# Side-chain swaps in a nanobody against a fasciclin domain protein

The target was a fasciclin domain-containing protein from an Acidimicrobiia bacterium.

Target sequence: MWEILDTCLELSKARDYVEQAGLQDLLDDIEAPMTLLAPTNDAFEQLEQSPGGSELLADDEQLRDLMERHILQGRVRSGELFADEELETFGGDVLAVDLENETIEDATVEAPDLEEGNGVVHAIDLVLLP

Starting nanobody, numbered sequentially along the chain: QVQLQESGGGLVQAGGSLRLSCAASGGEFDILIMGWFRQAPGKEREFVAASGWRGGKTYYADSVRGRFTISRDNAKNTVYLEMNSLKPEDTAVYYCAALIRNLPKSKGRVLKVFWGQGTQVTVSS

The two are predicted to dock like this:
Amino acid sequence: MWEILDTCLELSKARDYVEQAGLQDLLDDIEAPMTLLAPTNDAFEQLEQSPGGSELLADDEQLRDLMERHILQGRVRSGELFADEELETFGGDVLAVDLENETIEDATVEAPDLEEGNGVVHAIDLVLLP
Amino acid sequence: QVQLQESGGGLVQAGGSLRLSCAASGGEFDILIMGWFRQAPGKEREFVAASGWRGGKTYYADSVRGRFTISRDNAKNTVYLEMNSLKPEDTAVYYCAALIRNLPKSKGRVLKVFWGQGTQVTVSS
């Protein structure tokens, strides 16, 4: 998973925030594959420019909660992302899926099914906000 | 279309107090974050204070911590900034801003930052 985030320059902020949130070991666990809904750099820049956005992302508790909304247990490929109107996250939140517009909450998947080693990455165009 | 309207600015002597308000209106929307920026003449706009996710944790710039208090009334879609112990360096145009998601979720959904027109705060020595 980390090689995808390292080699895709559009996902470098997602990589950095996962690491800052202390979630790197969770995503490296070969025995428990995970799926990351990775917001693009532009998506994080939108949040960073909002009032208090940078402050929220610098708050470790808030950042960890936010990033856990972007993690699904198991290898969830794009066919499974849009198979049901709901997705349960690792953090325990339930994400609404719009099957007609193919969105997860407000986000569109820009690059699905990026697979390496222990997991799946989907690049999404918005941060999944609480 | 969503609009933010500030009120409560004005002229006050150093050491005085003001309360700013900012109300969001114009349709059905979900306000995720609300807060305040300010801009003095010839300076870059700077962060002042924010009320986080739906009125949760609050954040302040170091220059105002302990003197300013932000609060939020989710029922009225309104954020308040109580400004105490005002100093001449607090003189600026204060802008309300909010990260807003429109409702219902539909084609062409909007998630972006909206800005108010600004309200002048002047602190005389």
């Amino acid at each position: 998973m980390w090689e995808i985030l390292d080699t895709c320059l559009e996902l470098s902020k997602a990589r950095d925030y996962v690491e800052q949130a202390g979630l790197q070991d969770l995503l490296d666990d070969i025995e428990a594959p995970m799926t990351l809904l990775a917001p693009t750099n532009d998506a994080f820049e939108q949040l960073e420019q909002s009032p208090g956005g940078s402050e929220l992302l610098a708050d470790d508790e808030q950042l960890r909660d936010l990033m856990e909304r972007h993690i699904l247990q198991g290898r969830v490929r794009s066919g499974e992302l849009f198979a049901d109107e709901e997705l349960e996250t690792f953090g325990g939140d339930v994400l609404a899926v719009d099957l007609e517009n193919e969105t997860i909450e407000d986000a569109t998947v820009e690059a699905p099914d990026l697979e390496e080693g222990n997991g799946v990455v989907h690049a999404i165009d918005l941060v999944l906000l609480p | 279309q969503v609009q933010l309207q500030e009120s409560g600015g004005g002229l006050v002597q150093a050491g005085g107090s003001l309360r700013l308000s900012c109300a969001a209106s114009g349709g059905e929307f979900d306000i995720l974050i609300m807060g305040w920026f300010r801009q003095a003449p010839g300076k870059e706009r700077e962060f002042v204070a924010a009320s986080g996710w739906r009125g949760g944790k609050t954040y302040y710039a170091d220059s105002v911590r302990g003197r300013f208090t932000i609060s939020r009334d989710n029922a009225k879609n309104t954020v308040y900034l109580e400004m105490n112990s005002l100093k001449p360096e607090d003189t600026a145009v204060y802008y309300c801003a909010a990260l807003i998601r429109n409702l219902p979720k539909s084609k062409g959904r909007v998630l972006k930052v909206f800005w108010g027109q600004g309200t002048q705060v002047t602190v005389s020595s």

Every structure and binding effect described here was predicted by computation, not measured.

## 1. K57→Q

Set against the starting design, the K57→Q variant was predicted to bind about equally well. The binder's K57, in CDR2, had formed a salt bridge with target D59, whereas the neutral glutamine found no steady partner.

The pose also shifted. Binder L99 gained packing on target Q46, and binder R101 a salt bridge with target D125, while binder L32, W53 and Y59 came away from target L129, P130 and E55, respectively. Either the lysine's bridge was worth little or the new contacts made up for it. The starting design remained the incumbent.

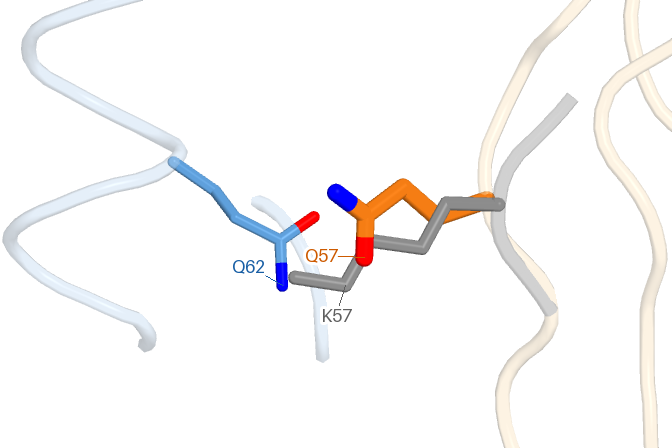
K57→Q near target Q62, with the old binder laid onto the new pose, the old side chain in gray, the new one in orange and target residues in blue. Throughout, dashed lines are the polar contacts of just the one model drawn; the description keeps to bonds found in a majority of the models.

## 2. G35→P

The computed binding call for G35→P was a large loss. The binder's G35, in CDR1, had only grazed target P51, and with proline there the model could not place the binder with confidence.

Proline adds a ring, restricts the backbone and removes an amide hydrogen. It may have crowded target P51 or distorted the nanobody itself. The glycine stayed.

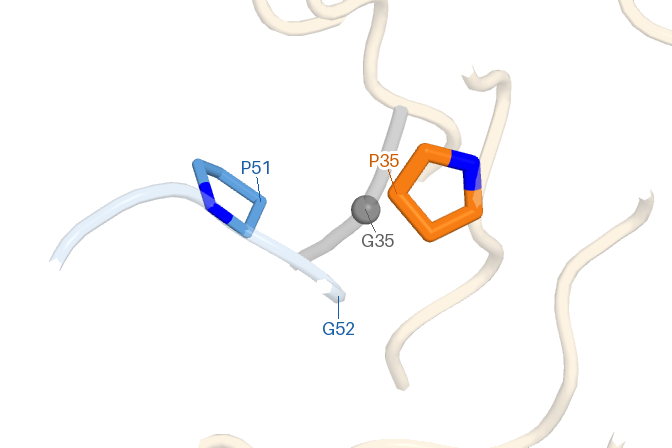
G35→P beside target P51 and G52.

## 3. A97→S/A98→E

In the A97→S/A98→E variant, the predicted bond with the target was far weaker than in the incumbent. At the base of the binder's CDR3, A97 had packed against target P51 and A98 had brushed it. No reliable complex emerged after the swaps.

A hydroxyl and a long, charged side chain are plausibly poor neighbours for a nonpolar proline ring, though this design could not separate their effects. Both alanines were retained.

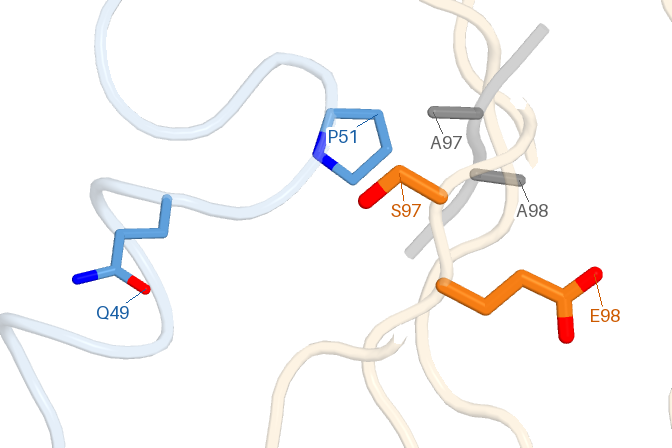
A97→S/A98→E with target Q49 and P51.

## 4. K107→Y

Under K107→Y, predicted affinity for the target held about steady. Neither lysine nor tyrosine at this CDR3 position of the binder made lasting contact with the target, which probably explains the tolerance.

Elsewhere, binder W53 left target P130, packed on target G52 and G53, and formed a hydrogen bond to the backbone of target P51. Binder R101 lost its packing and salt bridge with target D106. These rearrangements brought no net benefit, and the incumbent stood.

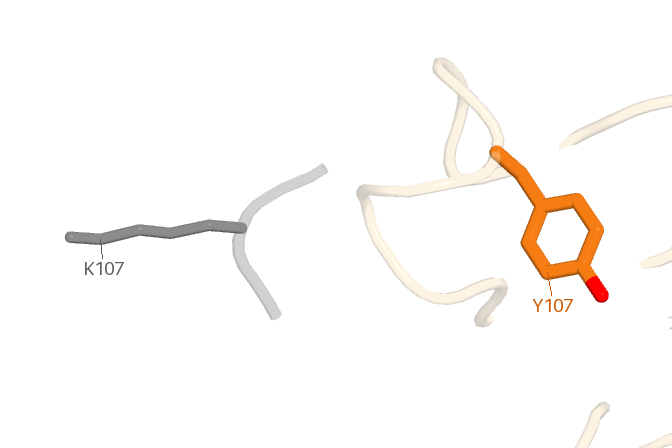
K107→Y, with the old binder laid onto the new pose and no target residue close enough to be drawn.

## 5. I33→F

With I33→F, recognition of the target was predicted to deteriorate sharply. The binder's I33, in CDR1, had rested against target P51, but the phenylalanine variant had no dependable binding pose.

Both side chains are hydrophobic, so size and shape were the likely problem. Binder F37, F47, A50 and A97 already packed around the same proline, perhaps leaving no room for a rigid aromatic ring. The swap was dropped.

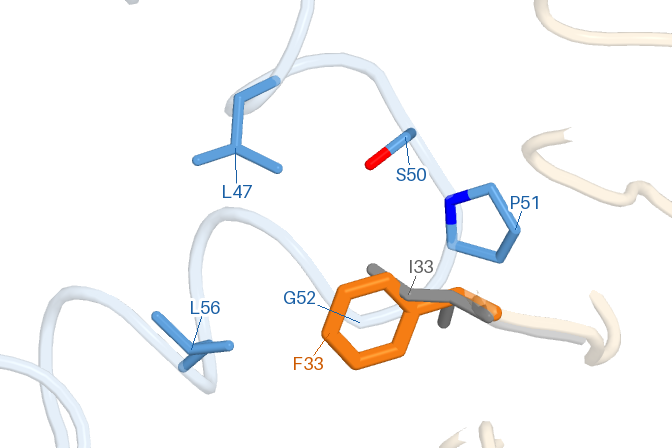
I33→F among target L47, S50, P51, G52 and L56.

## 6. A98→P

For A98→P, the model expected binding to fall steeply. The binder's A98 had made only glancing contact with target P51, yet replacing it left the complex without a convincing arrangement.

So light a contact hardly explains the result. More likely, proline disturbed the backbone where CDR3 leaves the framework, and the earlier glutamate may also have been ill suited to this supporting position. The incumbent was unchanged.

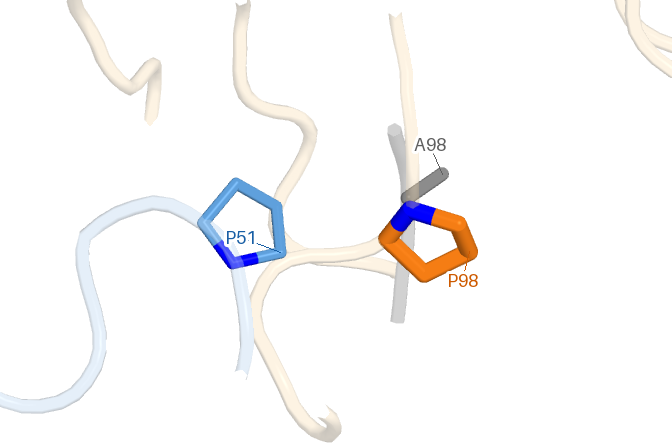
A98→P near target P51, with the variant laid onto the earlier design's pose.

## 7. G55→S

Compared with the incumbent, the G55→S variant was a stronger predicted binder. The binder's G55, in CDR2, had had no steady contact, and serine only just reached target P130.

The larger change was a shift in pose. Binder R54 now packed against target E105 and formed a salt bridge with it, and binder L99 packed on target Q46. Meanwhile, binder L32 and W53 lost their packing on target L129, and binder I33 on target P51.

Serine permits fewer backbone conformations than glycine, so it may have helped by favoring a different CDR2 shape more than through its own contact. This design became the incumbent.

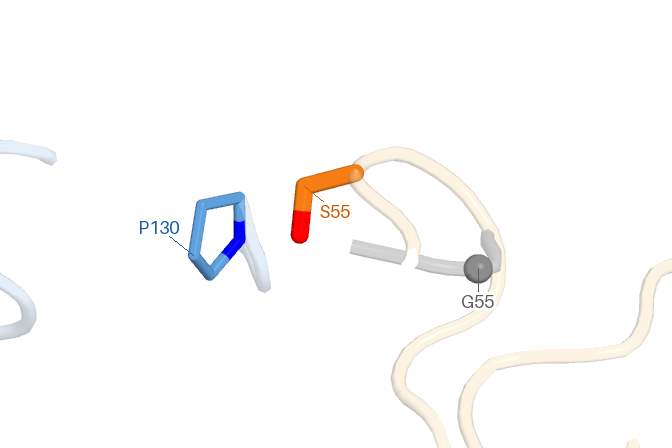
G55→S beside target P130, with the old binder laid onto the new pose.

## 8. L111→Y

The predicted binding call for L111→Y was a gain. In the incumbent, the binder's L111 in CDR3 had packed against target A43, Q46 and L126. Tyrosine preserved that packing and added a hydrogen bond to the backbone of target V127.

Tyrosine seemed to suit the site because its ring could cover the nonpolar surface while its hydroxyl reached a polar backbone group. Binder Y59 also gained a hydrogen bond to target Q62, although binder R54 stopped packing on target E105. The new incumbent carried G55→S/L111→Y.

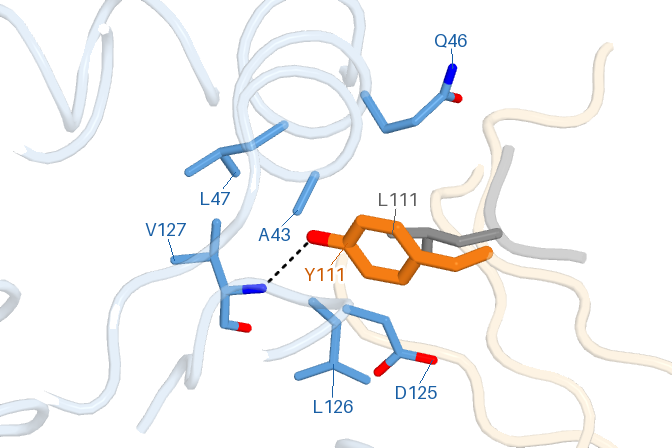
L111→Y surrounded by target A43, Q46, L47, D125, L126 and V127.

## 9. K105→Y

In the K105→Y variant, the modelled bond with the target was about as strong as in the incumbent. The binder's K105, in CDR3, had skimmed target N101, and tyrosine packed against it more fully. Binder Y111 also picked up a hydrogen bond to the backbone of target A43.

Extra contact thus did not guarantee a better prediction, perhaps because a ring lying against a polar loop residue buries little hydrophobic surface. The swap was not carried forward.

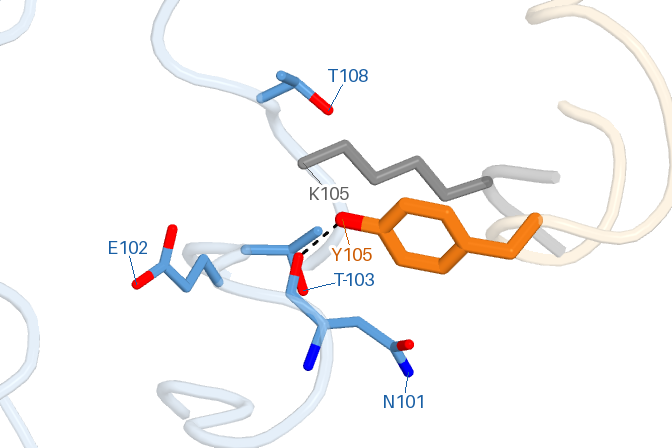
K105→Y near target N101, E102, T103 and T108.

## 10. R101→Y/R109→Q

Under R101→Y/R109→Q, computed affinity for the target went down. Each of these binder CDR3 arginines had formed a salt bridge with target D125 and a hydrogen bond to the backbone of target D106, and R101 had also packed on target L126.

Tyrosine kept the hydrogen bond and packed on target D106 and L126, but glutamine made only a faint contact with target D125. Binder I33 also lost its packing on target G52, and binder Y59 its hydrogen bond to target Q62.

Removing positive charge from beside an acidic patch was a plausible cause, although neither swap could be blamed individually. The incumbent kept its arginines.

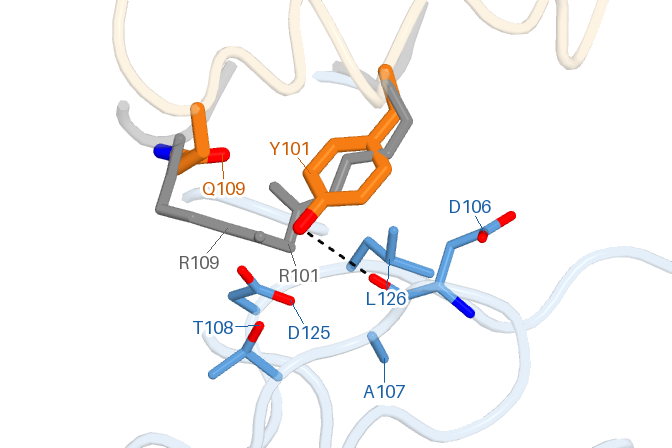
R101→Y/R109→Q facing target D106, A107, T108, D125 and L126.

## 11. I33→W/R54→N

With I33→W/R54→N, predicted recognition of the target deteriorated greatly. In the incumbent, binder I33 had packed on target G52, and binder R54 had formed a salt bridge with target E105. The variant could not be positioned reliably on the target.

Tryptophan is even bulkier than the phenylalanine tried earlier, so crowding was again a reasonable suspect. However, asparagine also gave up the charge needed for the salt bridge, and either swap could have contributed. Neither was kept.

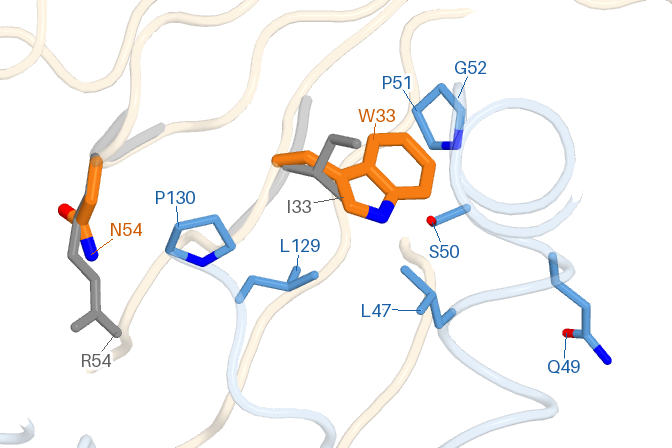
I33→W/R54→N near target S50, P51, G52, L129 and P130, with the variant laid onto the earlier design's pose.

## 12. Y111→F

For Y111→F, the model expected a large fall in binding. Removing the hydroxyl from the binder's Y111 eliminated the hydrogen bond to the backbone of target V127. The ring still packed on target L126, but no longer on A43 or Q46. Binder L32 gained packing on target L126, while binder I33 came off target G52 and binder Y59 lost its hydrogen bond to target Q62.

Leucine had been tolerated here without a hydroxyl, so the missing bond was probably not the whole explanation. The larger, rigid ring may have needed that anchor to sit properly. Tyrosine stayed in the incumbent.

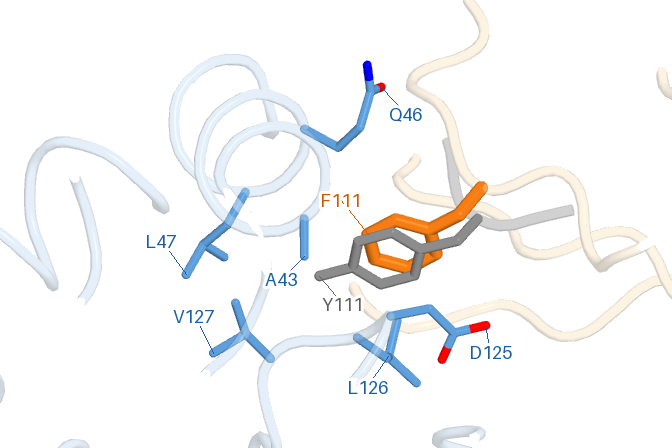
Y111→F among target A43, Q46, L47, D125, L126 and V127.

## 13. D30→T/L32→Y

Set against the incumbent, the D30→T/L32→Y variant was predicted to bind more strongly. Both swaps lay in the binder's CDR1. Its D30 had placed a negative charge near the likewise negative target D106, whereas threonine formed a hydrogen bond with that residue. Binder L32 had scarcely reached target L129, whereas the longer tyrosine packed against it. Binder Y59 also gained packing on target Q62.

Relief of charge repulsion and better cover of a hydrophobic side chain could both have helped, but neither swap was tested alone. Both joined G55→S/L111→Y in the new incumbent.

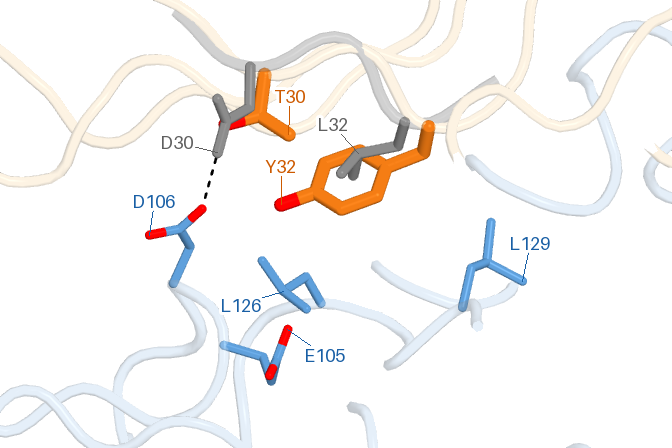
D30→T/L32→Y with target E105, D106, L126 and L129.

## 14. G35→S/R109→H

The modelled binding call for G35→S/R109→H was a large loss. Binder G35 had lain just within reach of target P51, and binder R109 had by then formed a hydrogen bond with target T108. The variant yielded no trustworthy pose.

Serine may have taken up space that glycine left open, an idea that would also fit the earlier proline result. Histidine is shorter than arginine and mostly uncharged, so it may have suited the acidic surroundings poorly. With the causes unresolved, the incumbent stood.

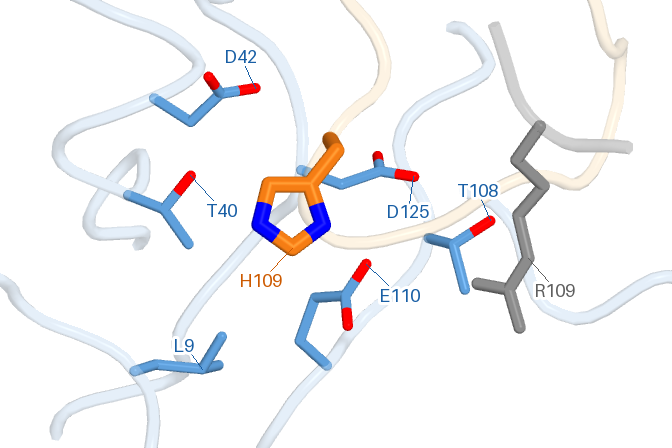
R109→H near target D42, T108, E110 and D125, with the variant laid onto the earlier design's pose.

## 15. L99→I

In the L99→I variant, the bond with the target was predicted to be far weaker than in the incumbent. The binder's L99, in CDR3, had packed against target Q46, L47 and S50, but isoleucine reached only S50. Binder I33 also lost its packing on target P51, and binder Y59 on target Q62.

Isoleucine has the same atoms as leucine but branches closer to the backbone. That difference probably kept it from fitting against the target's helix and unsettled the neighbouring contacts. Leucine was retained.

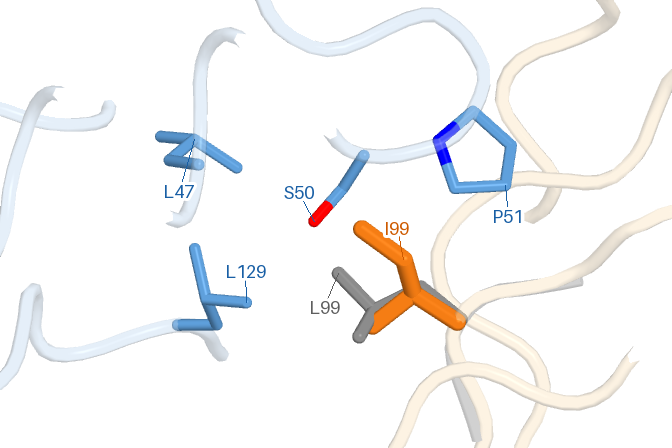
L99→I beside target L47, S50, P51 and L129, with the old binder laid onto the new pose.

## The best design and what the target favors

The best design carried D30→T/L32→Y/G55→S/L111→Y. It was predicted to bind far better than the starting nanobody, with a confidently modelled interface.

Its sequence was: QVQLQESGGGLVQAGGSLRLSCAASGGEFTIYIMGWFRQAPGKEREFVAASGWRSGKTYYADSVRGRFTISRDNAKNTVYLEMNSLKPEDTAVYYCAALIRNLPKSKGRVYKVFWGQGTQVTVSS

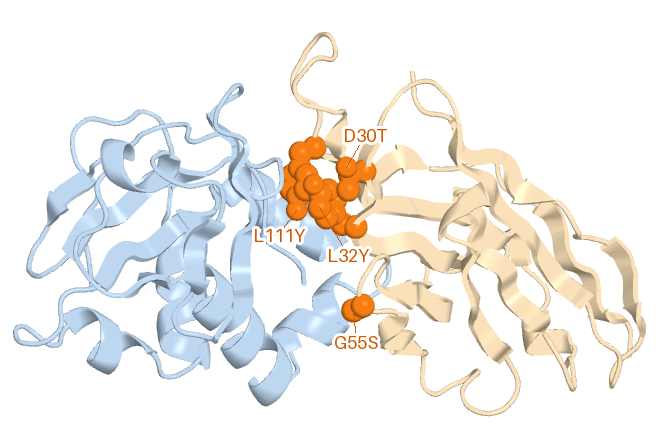
The whole final complex, with the target in pale blue, the binder in pale orange and the side chains that differ from the start as orange spheres.

The predictions favored a close, mostly nonpolar fit around target S50, P51 and G52, supplied by binder I33, F37, F47, A50 and A97. Binder G35 and A98 appeared best left small. Along the adjoining target surface, binder L99 covered Q46, L47 and S50, binder V113 met Q46, Q49 and S50, and binder Y59 lay against G52, E55, L56 and Q62.

At binder position 111, tyrosine was preferred, packing on target A43, Q46 and L126 while bonding to the backbone of V127. Serine was favored over glycine at binder position 55, probably for its effect on loop shape. The pairing of binder Y32 against target L129 and neutral binder T30 beside target D106 was also favored.

The target's acidic patch appeared to suit positive or hydrogen-bonding partners. Binder R54 paired with target E105 despite lying near target R69, binder R101 paired with target D125, and binder R101 and R109 both bonded to target T108.

The predictions argued against aromatic bulk at binder position 33, proline at 35 or 98, the polar pair at 97 and 98, and removing the arginines at 101 and 109 together. Tyrosine at binder position 105 or 107 offered no benefit. Even conservative swaps called for caution, since isoleucine at binder position 99 and phenylalanine at 111 each brought a large predicted loss.